Side-chain swaps in a minibinder against an IS110 family transposase

The target is an IS110 family transposase from Erysipelotrichales, or possibly one domain of it: MMEGPIISIDVSNGNSHYILFEKNNKKVGGVHKINHDVEGFAHLKTDIKMLSDKVGEEVCVVYEATGVYTRPLQRFLEKNDIKKYIISPLESARKRKEGIHSKKTDKLDPIAISKVYYDRQ

The starting binder has 63 residues: MSKEEKERRKLRKENSKIQSKGNQKFYKVLKLLKKEGDEKAEKELKKEFDDFIDGMLEADPLQ

The two are predicted to dock like this:
């Protein structure tokens, strides 16, 4: 069931941008940027706790499978027993096609990533 | 800002740079092994990368 709070993360080479959602279509605050280092992940952990405390539910961290760049994030989530959902390349490609427009990048932003998650029944 | 606070900030920035360089070295070799199709070496290097990441994360990032 894809209904609870999430943090949608756009993972790049060495850094990530993310947005917090209380539920589908209810984002909290703006875009956050962190480096893939101990300070960046501590910041993310603080936001996970804040969102979980605010909603009273376990937060799921959602991101695309982008190869090696996701490894530090994935390991951080696993070590801290943080719920995650990794969007498959097929799901990502399908969503990019649905958002047909003049965008110059093929990468899903955090809002689009959240739609992939929440639109899964 | 005290002299001690400036030194601590400098050490944190140096630590972050070391962590970033470590990540980049692993990315480079993992990409090469994946391109070459060496799945056994790739899995072994991923384990080493996980150990590096664990060490990074066990440092105290917030004092």
């Amino acid at each position: 069931m894809m209904e609870g709070p999430i943090i949608s993360i756009d993972v790049s080479n060495g850094n990530s941008h993310y947005i917090l959602f209380e539920k589908n279509n209810k984002k909290v605050g703006g875009v956050h940027k962190i480096n893939h280092d101990v300070e960046g992940f501590a910041h993310l952990k603080t936001d996970i706790k804040m969102l979980s405390d605010k909603v009273g539910e376990e937060v799921c961290v959602v991101y695309e499978a982008t190869g090696v760049y996701t490894r530090p994030l994935q390991r951080f989530l696993e070590k801290n027993d943080i719920k995650k959902y990794i969007i498959s390349p097929l799901e990502s490609a399908r969503k990019r096609k649905e958002g047909i427009h003049s965008k110059k990048t093929d990468k899903l932003d955090p809002i689009a990533i959240s739609k992939v998650y929440y639109d899964r029944q | 800002m005290s002299k001690e606070e400036k030194e601590r900030r400098k050490l944190r920035k140096e630590n972050s740079k070391i962590q970033s360089k470590g990540n980049q070295k692993f990315y480079k070799v993992l990409k090469l092994l994946k391109k070459e199709g060496d799945e056994k070496a790739e899995k072994e290097l991923k384990k080493e990368f996980d150990d590096f990441i664990d060490g990074m994360l066990e440092a105290d990032p917030l004092q």

The site has two neighboring parts. One runs from target Asn35 to Ala42 and includes acidic Asp37 and Glu39 and nonpolar Val38 and Phe41. The other is helical, with hydrophobic Val68, Tyr69, Pro72 and Phe76 beside basic Arg71, Arg75 and Lys79. A target loop adds Asn13.

The binder covers this surface with two helices. The first offers hydrogen bonds to target Asn13 and the stretch around Asp37, and rests on Val68 and Tyr69. The second brings hydrophobic side chains and three acids that face the target's basic residues. All structures and binding outcomes here are computed predictions, not measurements. Each variant is made from, and compared with, the best design so far, called the current lead.

Consider K31W with A59K. Relative to the starting design, predicted affinity is much lower. Binder Lys31 lies against target Val68 and Tyr69 and hydrogen-bonds to the tyrosine, while binder Ala59 only grazes target Val38. A rigid tryptophan may fit poorly where flexible lysine sits, but the variant cannot be placed reliably on the target, and either swap could be responsible.

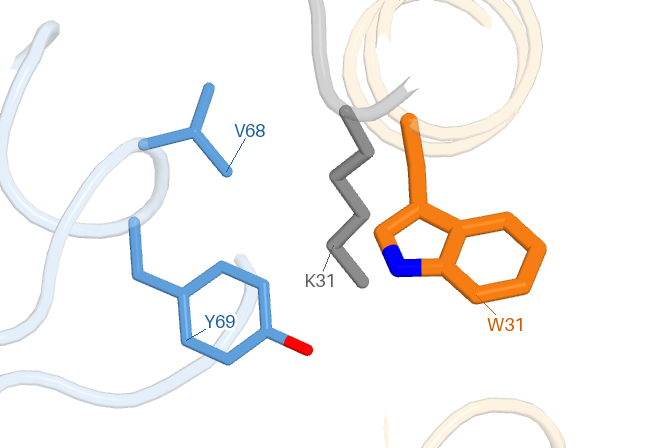
K31W beside target Val68 and Tyr69, with the old side chain in gray, the new one in orange and target residues in blue. Only one of the repeated predictions is pictured each time, with dashes for its possible hydrogen bonds; the description keeps to bonds found in a majority of the models.

For the variant with Q24S and P61K, binding is predicted to deteriorate sharply. In the current lead, binder Gln24 hydrogen-bonds to target Asn13, and Pro61, in the binder's tail, rests on target Val38. Serine may be too short for that bond, and lysine lacks proline's rigid ring. No dependable complex emerges to test either idea.

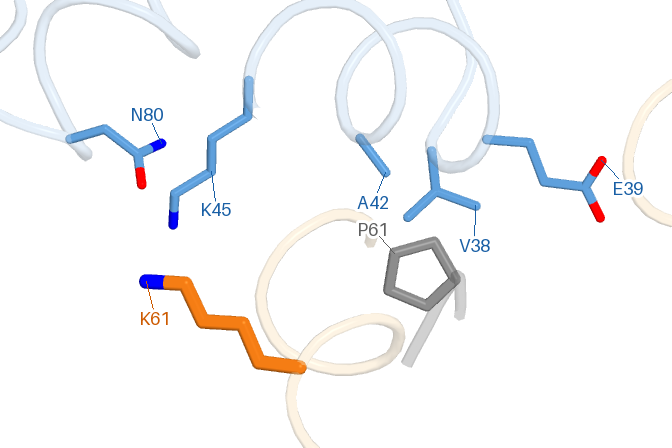
P61K laid onto the earlier design's pose, near target Val38, Glu39 and Ala42.

With M56A, the affinity forecast is far down. Met56, on the binder's second helix, lies against target Asp37, whereas the alanine variant finds no convincing position on the target. Since this swap comes alone, it suggests that a methyl group is too little side chain here.

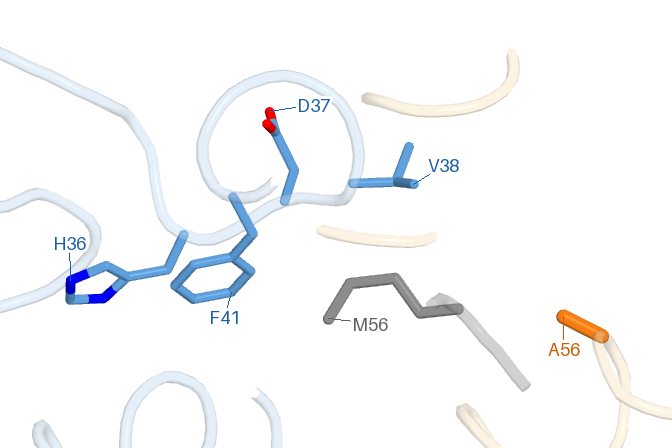
M56A laid onto the earlier design's pose, with target His36, Asp37, Val38 and Phe41.

Consider N15Q with F49Y. Against the current lead, modelled affinity falls steeply. Binder Asn15 only brushes target Val38, but binder Phe49 sits against target Arg71 and Pro72. Burying an added hydroxyl there could be costly, although the variant's placement is uncertain and the two swaps are not separated.

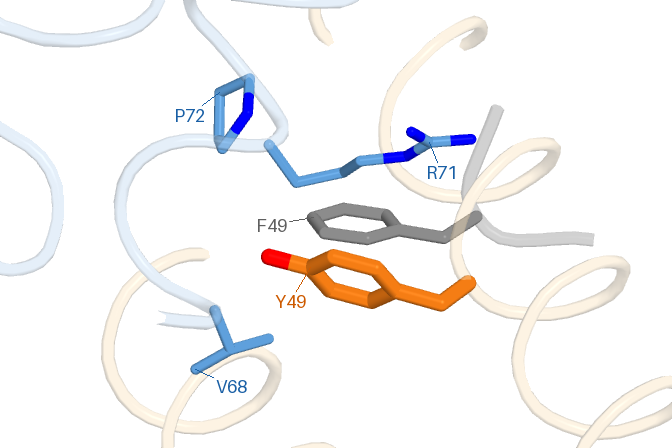
F49Y with target Val68, Arg71 and Pro72.

For the S20R variant, binding is expected to improve. Ser20, on the binder's first helix, has no consistent contact with the target. Arginine reaches across to lie on target Asn35 and form a salt bridge with Asp37, so its length and positive charge probably both help. This variant becomes the current lead.

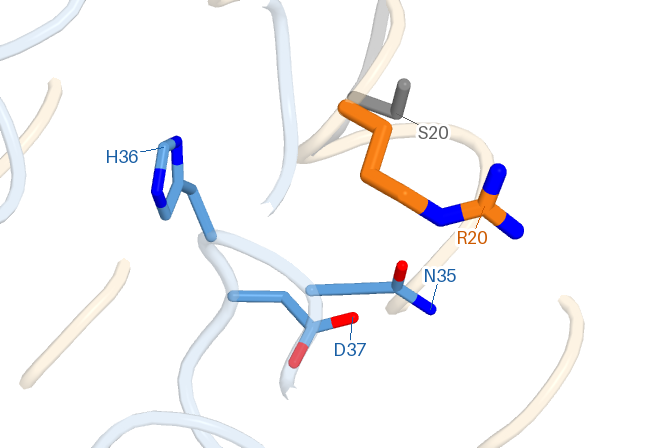
S20R with target Asn35, His36 and Asp37.

Q19I comes back with predicted affinity sharply down. Binder Gln19 touches target Asp37 and hydrogen-bonds to the backbone of Val38. Isoleucine still touches Asp37, but its side chain cannot make that bond. Binder Arg12 also loses its salt bridge to target Glu39, Ser16 its bond to target Asp37, and Leu57 its contact with target Phe41, while binder Leu62 newly meets target Ala42. The backbone bond may help hold this region in register, and Gln19 stays.

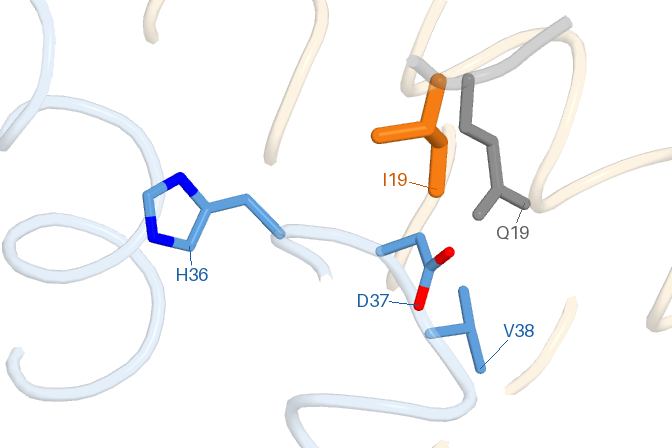
Q19I with target His36, Asp37 and Val38.

Consider K13R. Relative to the current lead, computed affinity is about the same. Neither side chain at this first-helix position steadily touches the target, and the charge is conserved. Elsewhere, binder Leu62 gains contact with target Val38, while binder Arg12 lets go of target Glu39. The current lead is unchanged.

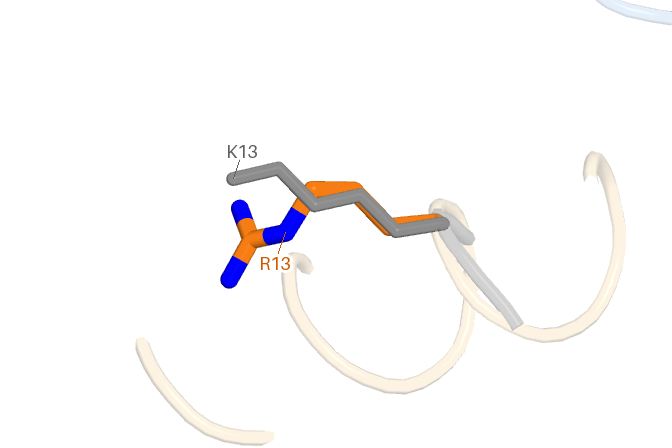
K13R, with no target residue close enough to be drawn.

For the D54Q variant, modelled binding deteriorates greatly. Asp54, on the binder's second helix, forms a salt bridge with target Arg75 and lies against Lys79. With neutral glutamine there is no reliable bound arrangement, which suggests that this basic patch needs a negative charge opposite it.

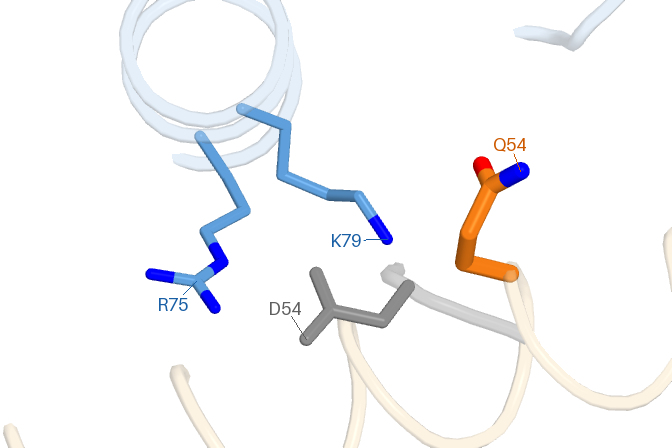
D54Q laid onto the earlier design's pose, with target Arg75 and Lys79.

With K13R and V29E together, the affinity forecast is up. Neither binder position steadily contacts the target before or after, though binder Asp54 gains a second salt bridge, to target Lys79. Because K13R alone makes little difference, the gain appears to need V29E, by itself or in concert with Arg13. The contacts do not show how it acts. Both swaps join S20R in the current lead.

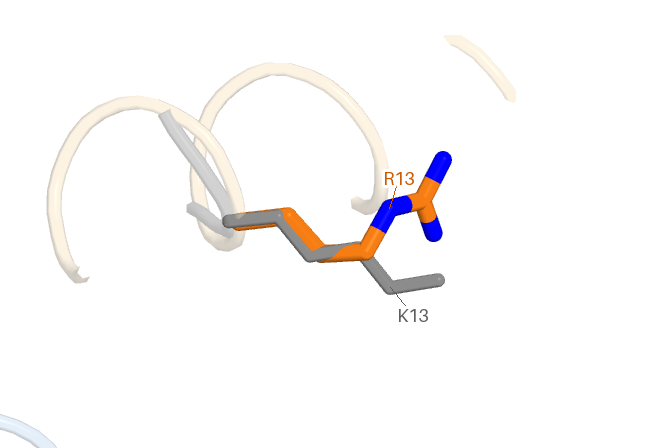
K13R in the paired variant, with no target residue near enough to show.

Consider D54S with M56F. Compared with the current lead, predicted affinity is lowered. Binder Ser54 makes a hydrogen bond to target Arg75 in place of salt bridges to Arg75 and Lys79. Binder Phe56 rests on target Val38, where methionine meets Asp37 and Phe41. Binder Ser16 moves its hydrogen bond from target Asp37 to the Glu39 backbone, and binder Gln19 and Tyr27 lose some packing. The missing charge is a plausible cause, given D54Q, but the aromatic ring may contribute.

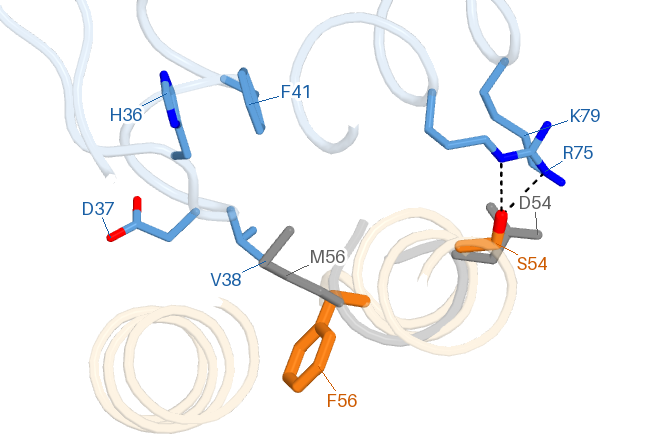
M56F and D54S with target Asp37, Val38, Phe41, Arg75 and Lys79.

For the Q24N variant, binding is predicted to weaken. Binder Gln24 hydrogen-bonds to target Asn13, whereas asparagine scarcely reaches it. The amide is the same and the side chain is one methylene shorter, so reach is the likely issue.

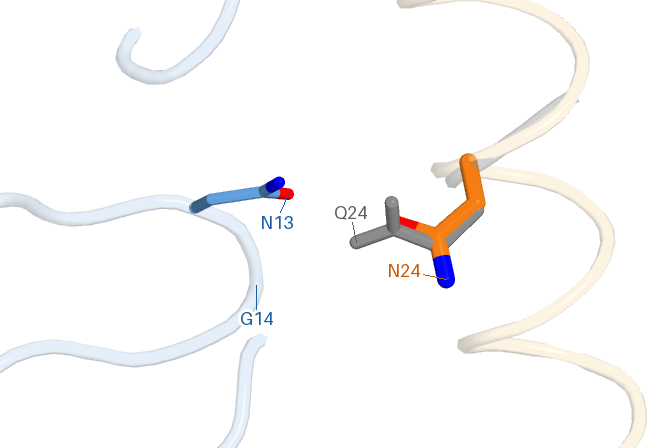
Q24N with target Asn13 and Gly14.

N23H with K31L comes back with computed affinity down. Binder His23 keeps asparagine's bond to the backbone of target His36 and adds packing against His36 and Pro72. Binder Leu31 stays on target Val68 but gives up lysine's bond to Tyr69. Binder Gln19 and Met56 also lose packing on target Val38 and Asp37 respectively, and the salt bridge from binder Asp54 to target Lys79 disappears. These losses may outweigh the new packing, though neither swap can be singled out.

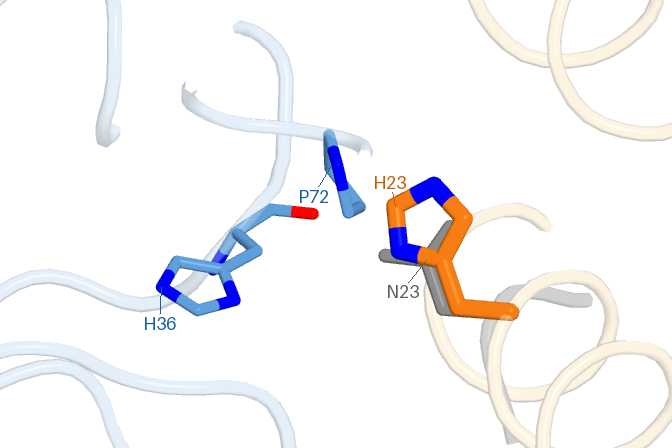
N23H with target His36 and Pro72.

Consider R20N with Y27R. Relative to the current lead, expected affinity is greatly lowered. Binder Arg20 lies on target Asn35, and binder Tyr27 covers target Val68, Tyr69 and Pro72. The swaps shorten the first side chain and put a charge against a hydrophobic patch. Either could explain why no trustworthy complex is found.

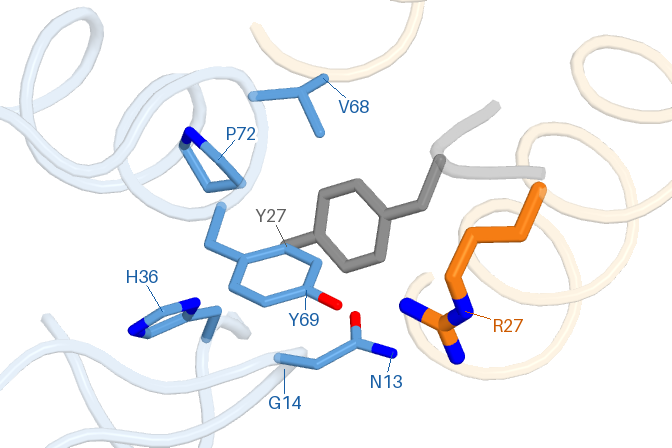
Y27R with target residues including Val68, Tyr69 and Pro72.

For the variant with Q19V and K46D, predicted binding deteriorates severely. Binder Lys46 lies against target Arg71 despite their like charges, so an acid looks attractive there. Valine, however, cannot make binder Gln19's bond to the target Val38 backbone, which recalls Q19I. The variant has no dependable placement, and the effect of K46D alone remains unknown.

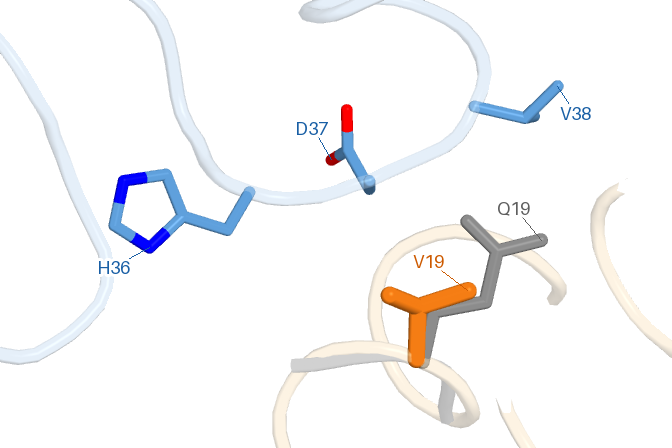
Q19V laid onto the earlier design's pose, with target His36, Asp37 and Val38.

With R12G and Q24E, the affinity forecast drops a long way. Binder Arg12 rests on target Glu39, and binder Gln24 bonds to target Asn13. Glycine removes a side chain and tends to loosen helices, while glutamate replaces an amide that can donate hydrogen bonds with a charged acceptor. The bound arrangement is too uncertain to tell which matters more.

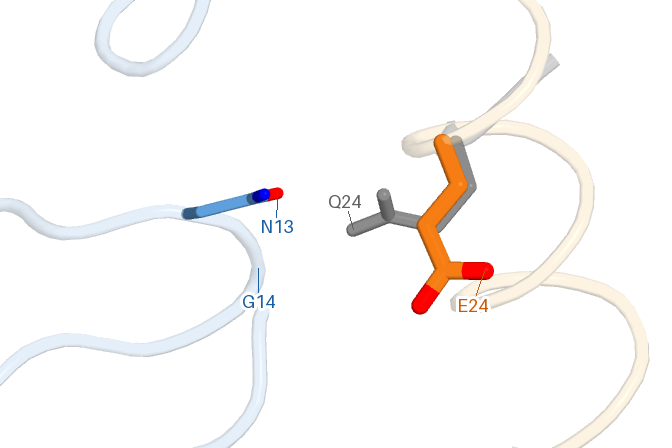
Q24E laid onto the earlier design's pose, with target Asn13 and Gly14.

Consider L57F. Against the current lead, modelled affinity is neither clearly raised nor lowered. Binder Leu57 sits on target Phe41 and Phe76, and phenylalanine keeps both while reaching Val38 and Lys79. Binder Asp60 and Leu62 also meet target Val38, but binder Asp54 loses its salt bridge to target Lys79. The gains and the loss may cancel, and leucine is kept.

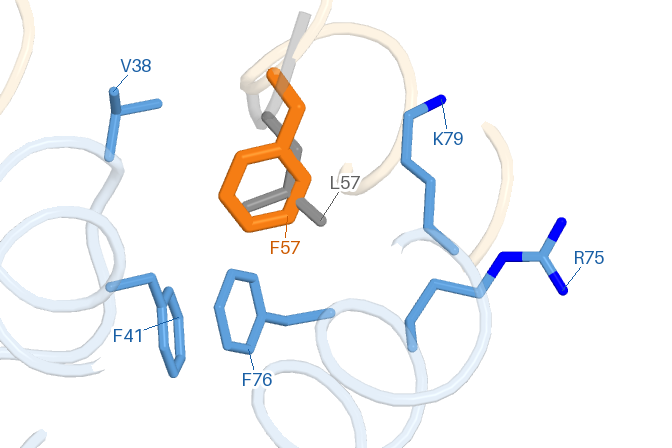
L57F with target Val38, Phe41, Phe76 and Lys79.

For the M56L variant, binding is predicted to improve greatly. Binder Met56 lies on target Asp37 and Phe41, yet leucine merely grazes Val38. Binder Ser16 and Arg20 now settle against target Asp37, and Ser16 moves its hydrogen bond to the backbone of target Glu39. Binder Gln19 and Ile53 lose packing on target Val38 and Arg71 respectively. These contacts do not fully explain the gain, since the same Ser16 shift accompanies D54S with M56F. Leucine is compact and favors helices, so it may help the binder seat itself. This variant becomes the current lead.

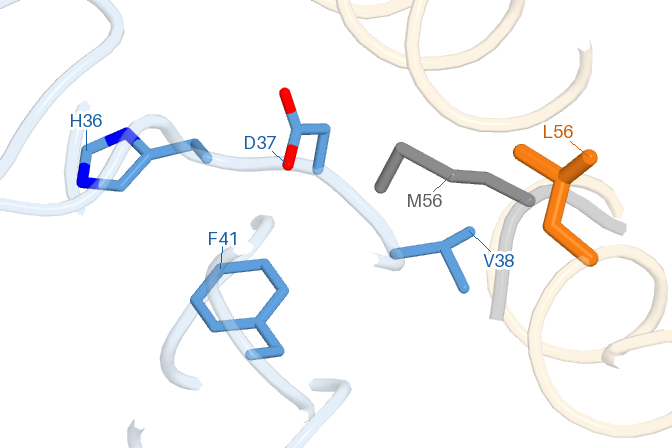
M56L with target His36, Asp37, Val38 and Phe41.

L56E comes back with predicted affinity far down. Although binder Leu56 hardly touches target Val38, glutamate in its place leaves no reliable complex. A negative charge may be unwelcome near target Asp37, or it may disturb the binder's own packing.

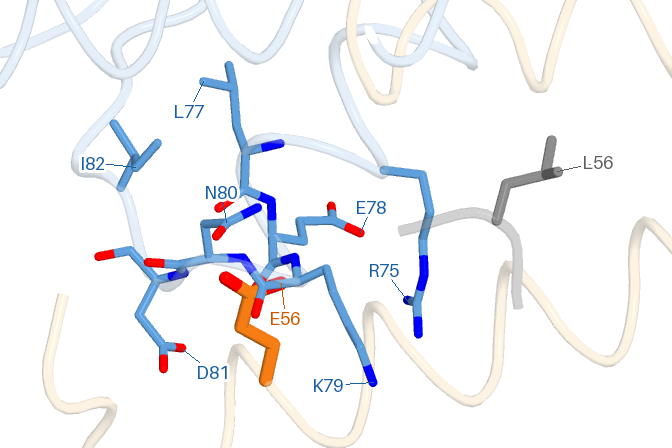
L56E laid onto the earlier design's pose, with target residues including Arg75, Glu78 and Lys79.

Consider R20L with F49Q. Relative to the current lead, computed affinity is much lower. Leucine cannot keep binder Arg20's salt bridge to target Asp37, and glutamine lacks the ring that binder Phe49 sets against target Arg71 and Pro72. Both losses could matter, but the variant cannot be positioned with confidence.

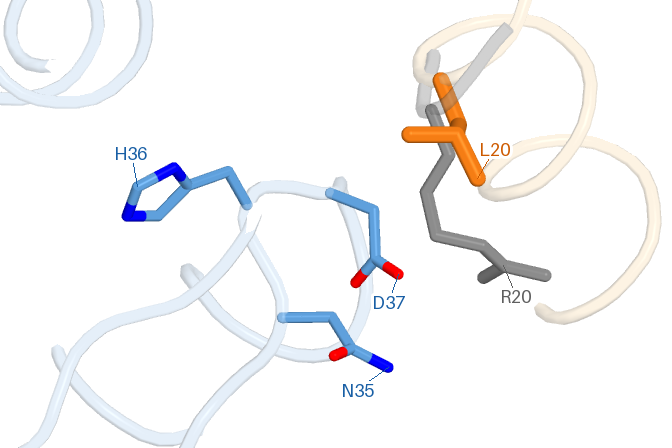
R20L laid onto the earlier design's pose, with target Asn35, His36 and Asp37.

The best design overall carries K13R, S20R, V29E and M56L: MSKEEKERRKLRRENSKIQRKGNQKFYKELKLLKKEGDEKAEKELKKEFDDFIDGLLEADPLQ

Its interface is modelled with confidence, and it is predicted to bind far better than the starting design.

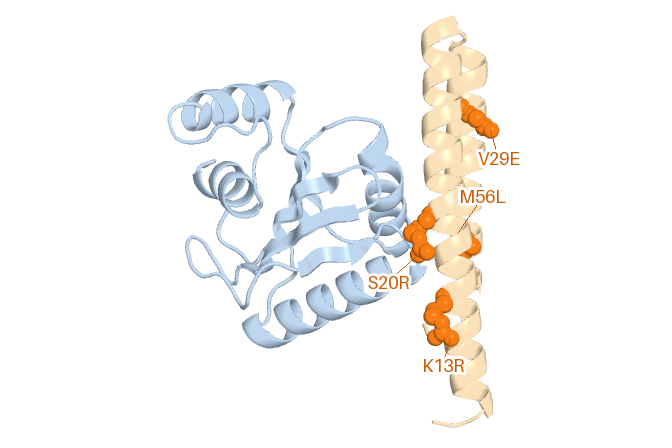
The whole final complex, with the target in pale blue, the binder in pale orange and side chains that differ from the start as orange spheres.

On the binder's first helix, the predictions favor polar side chains long enough to reach their partners: Gln19 for the backbone of target Val38, Arg20 for target Asn35 and Asp37, and Gln24 for target Asn13. Binder Ser16 and Asn23 add bonds to the target backbone. On the second helix, they favor acids opposite the basic patch, with binder Asp50, Asp54 and Glu58 meeting target Arg71, Arg75 and Lys79 respectively. Of these acids, only Asp54 is tested directly.

Hydrophobic cover comes from binder Tyr27, Leu30, Phe49, Ile53 and Leu57, although the case for keeping the two aromatic rings rests on paired swaps. Position 57 accepts phenylalanine without a predicted gain. Position 56 does best with a medium-sized nonpolar side chain, leucine above methionine, and Glu29 alongside Arg13 appears to help without steadily touching the target.

The predictions argue against a branched hydrophobic residue at binder position 19, a shorter side chain at 24, a neutral one at 54, and a tiny or acidic one at 56. They also give no reason to chase extra packing at the expense of an existing hydrogen bond or salt bridge.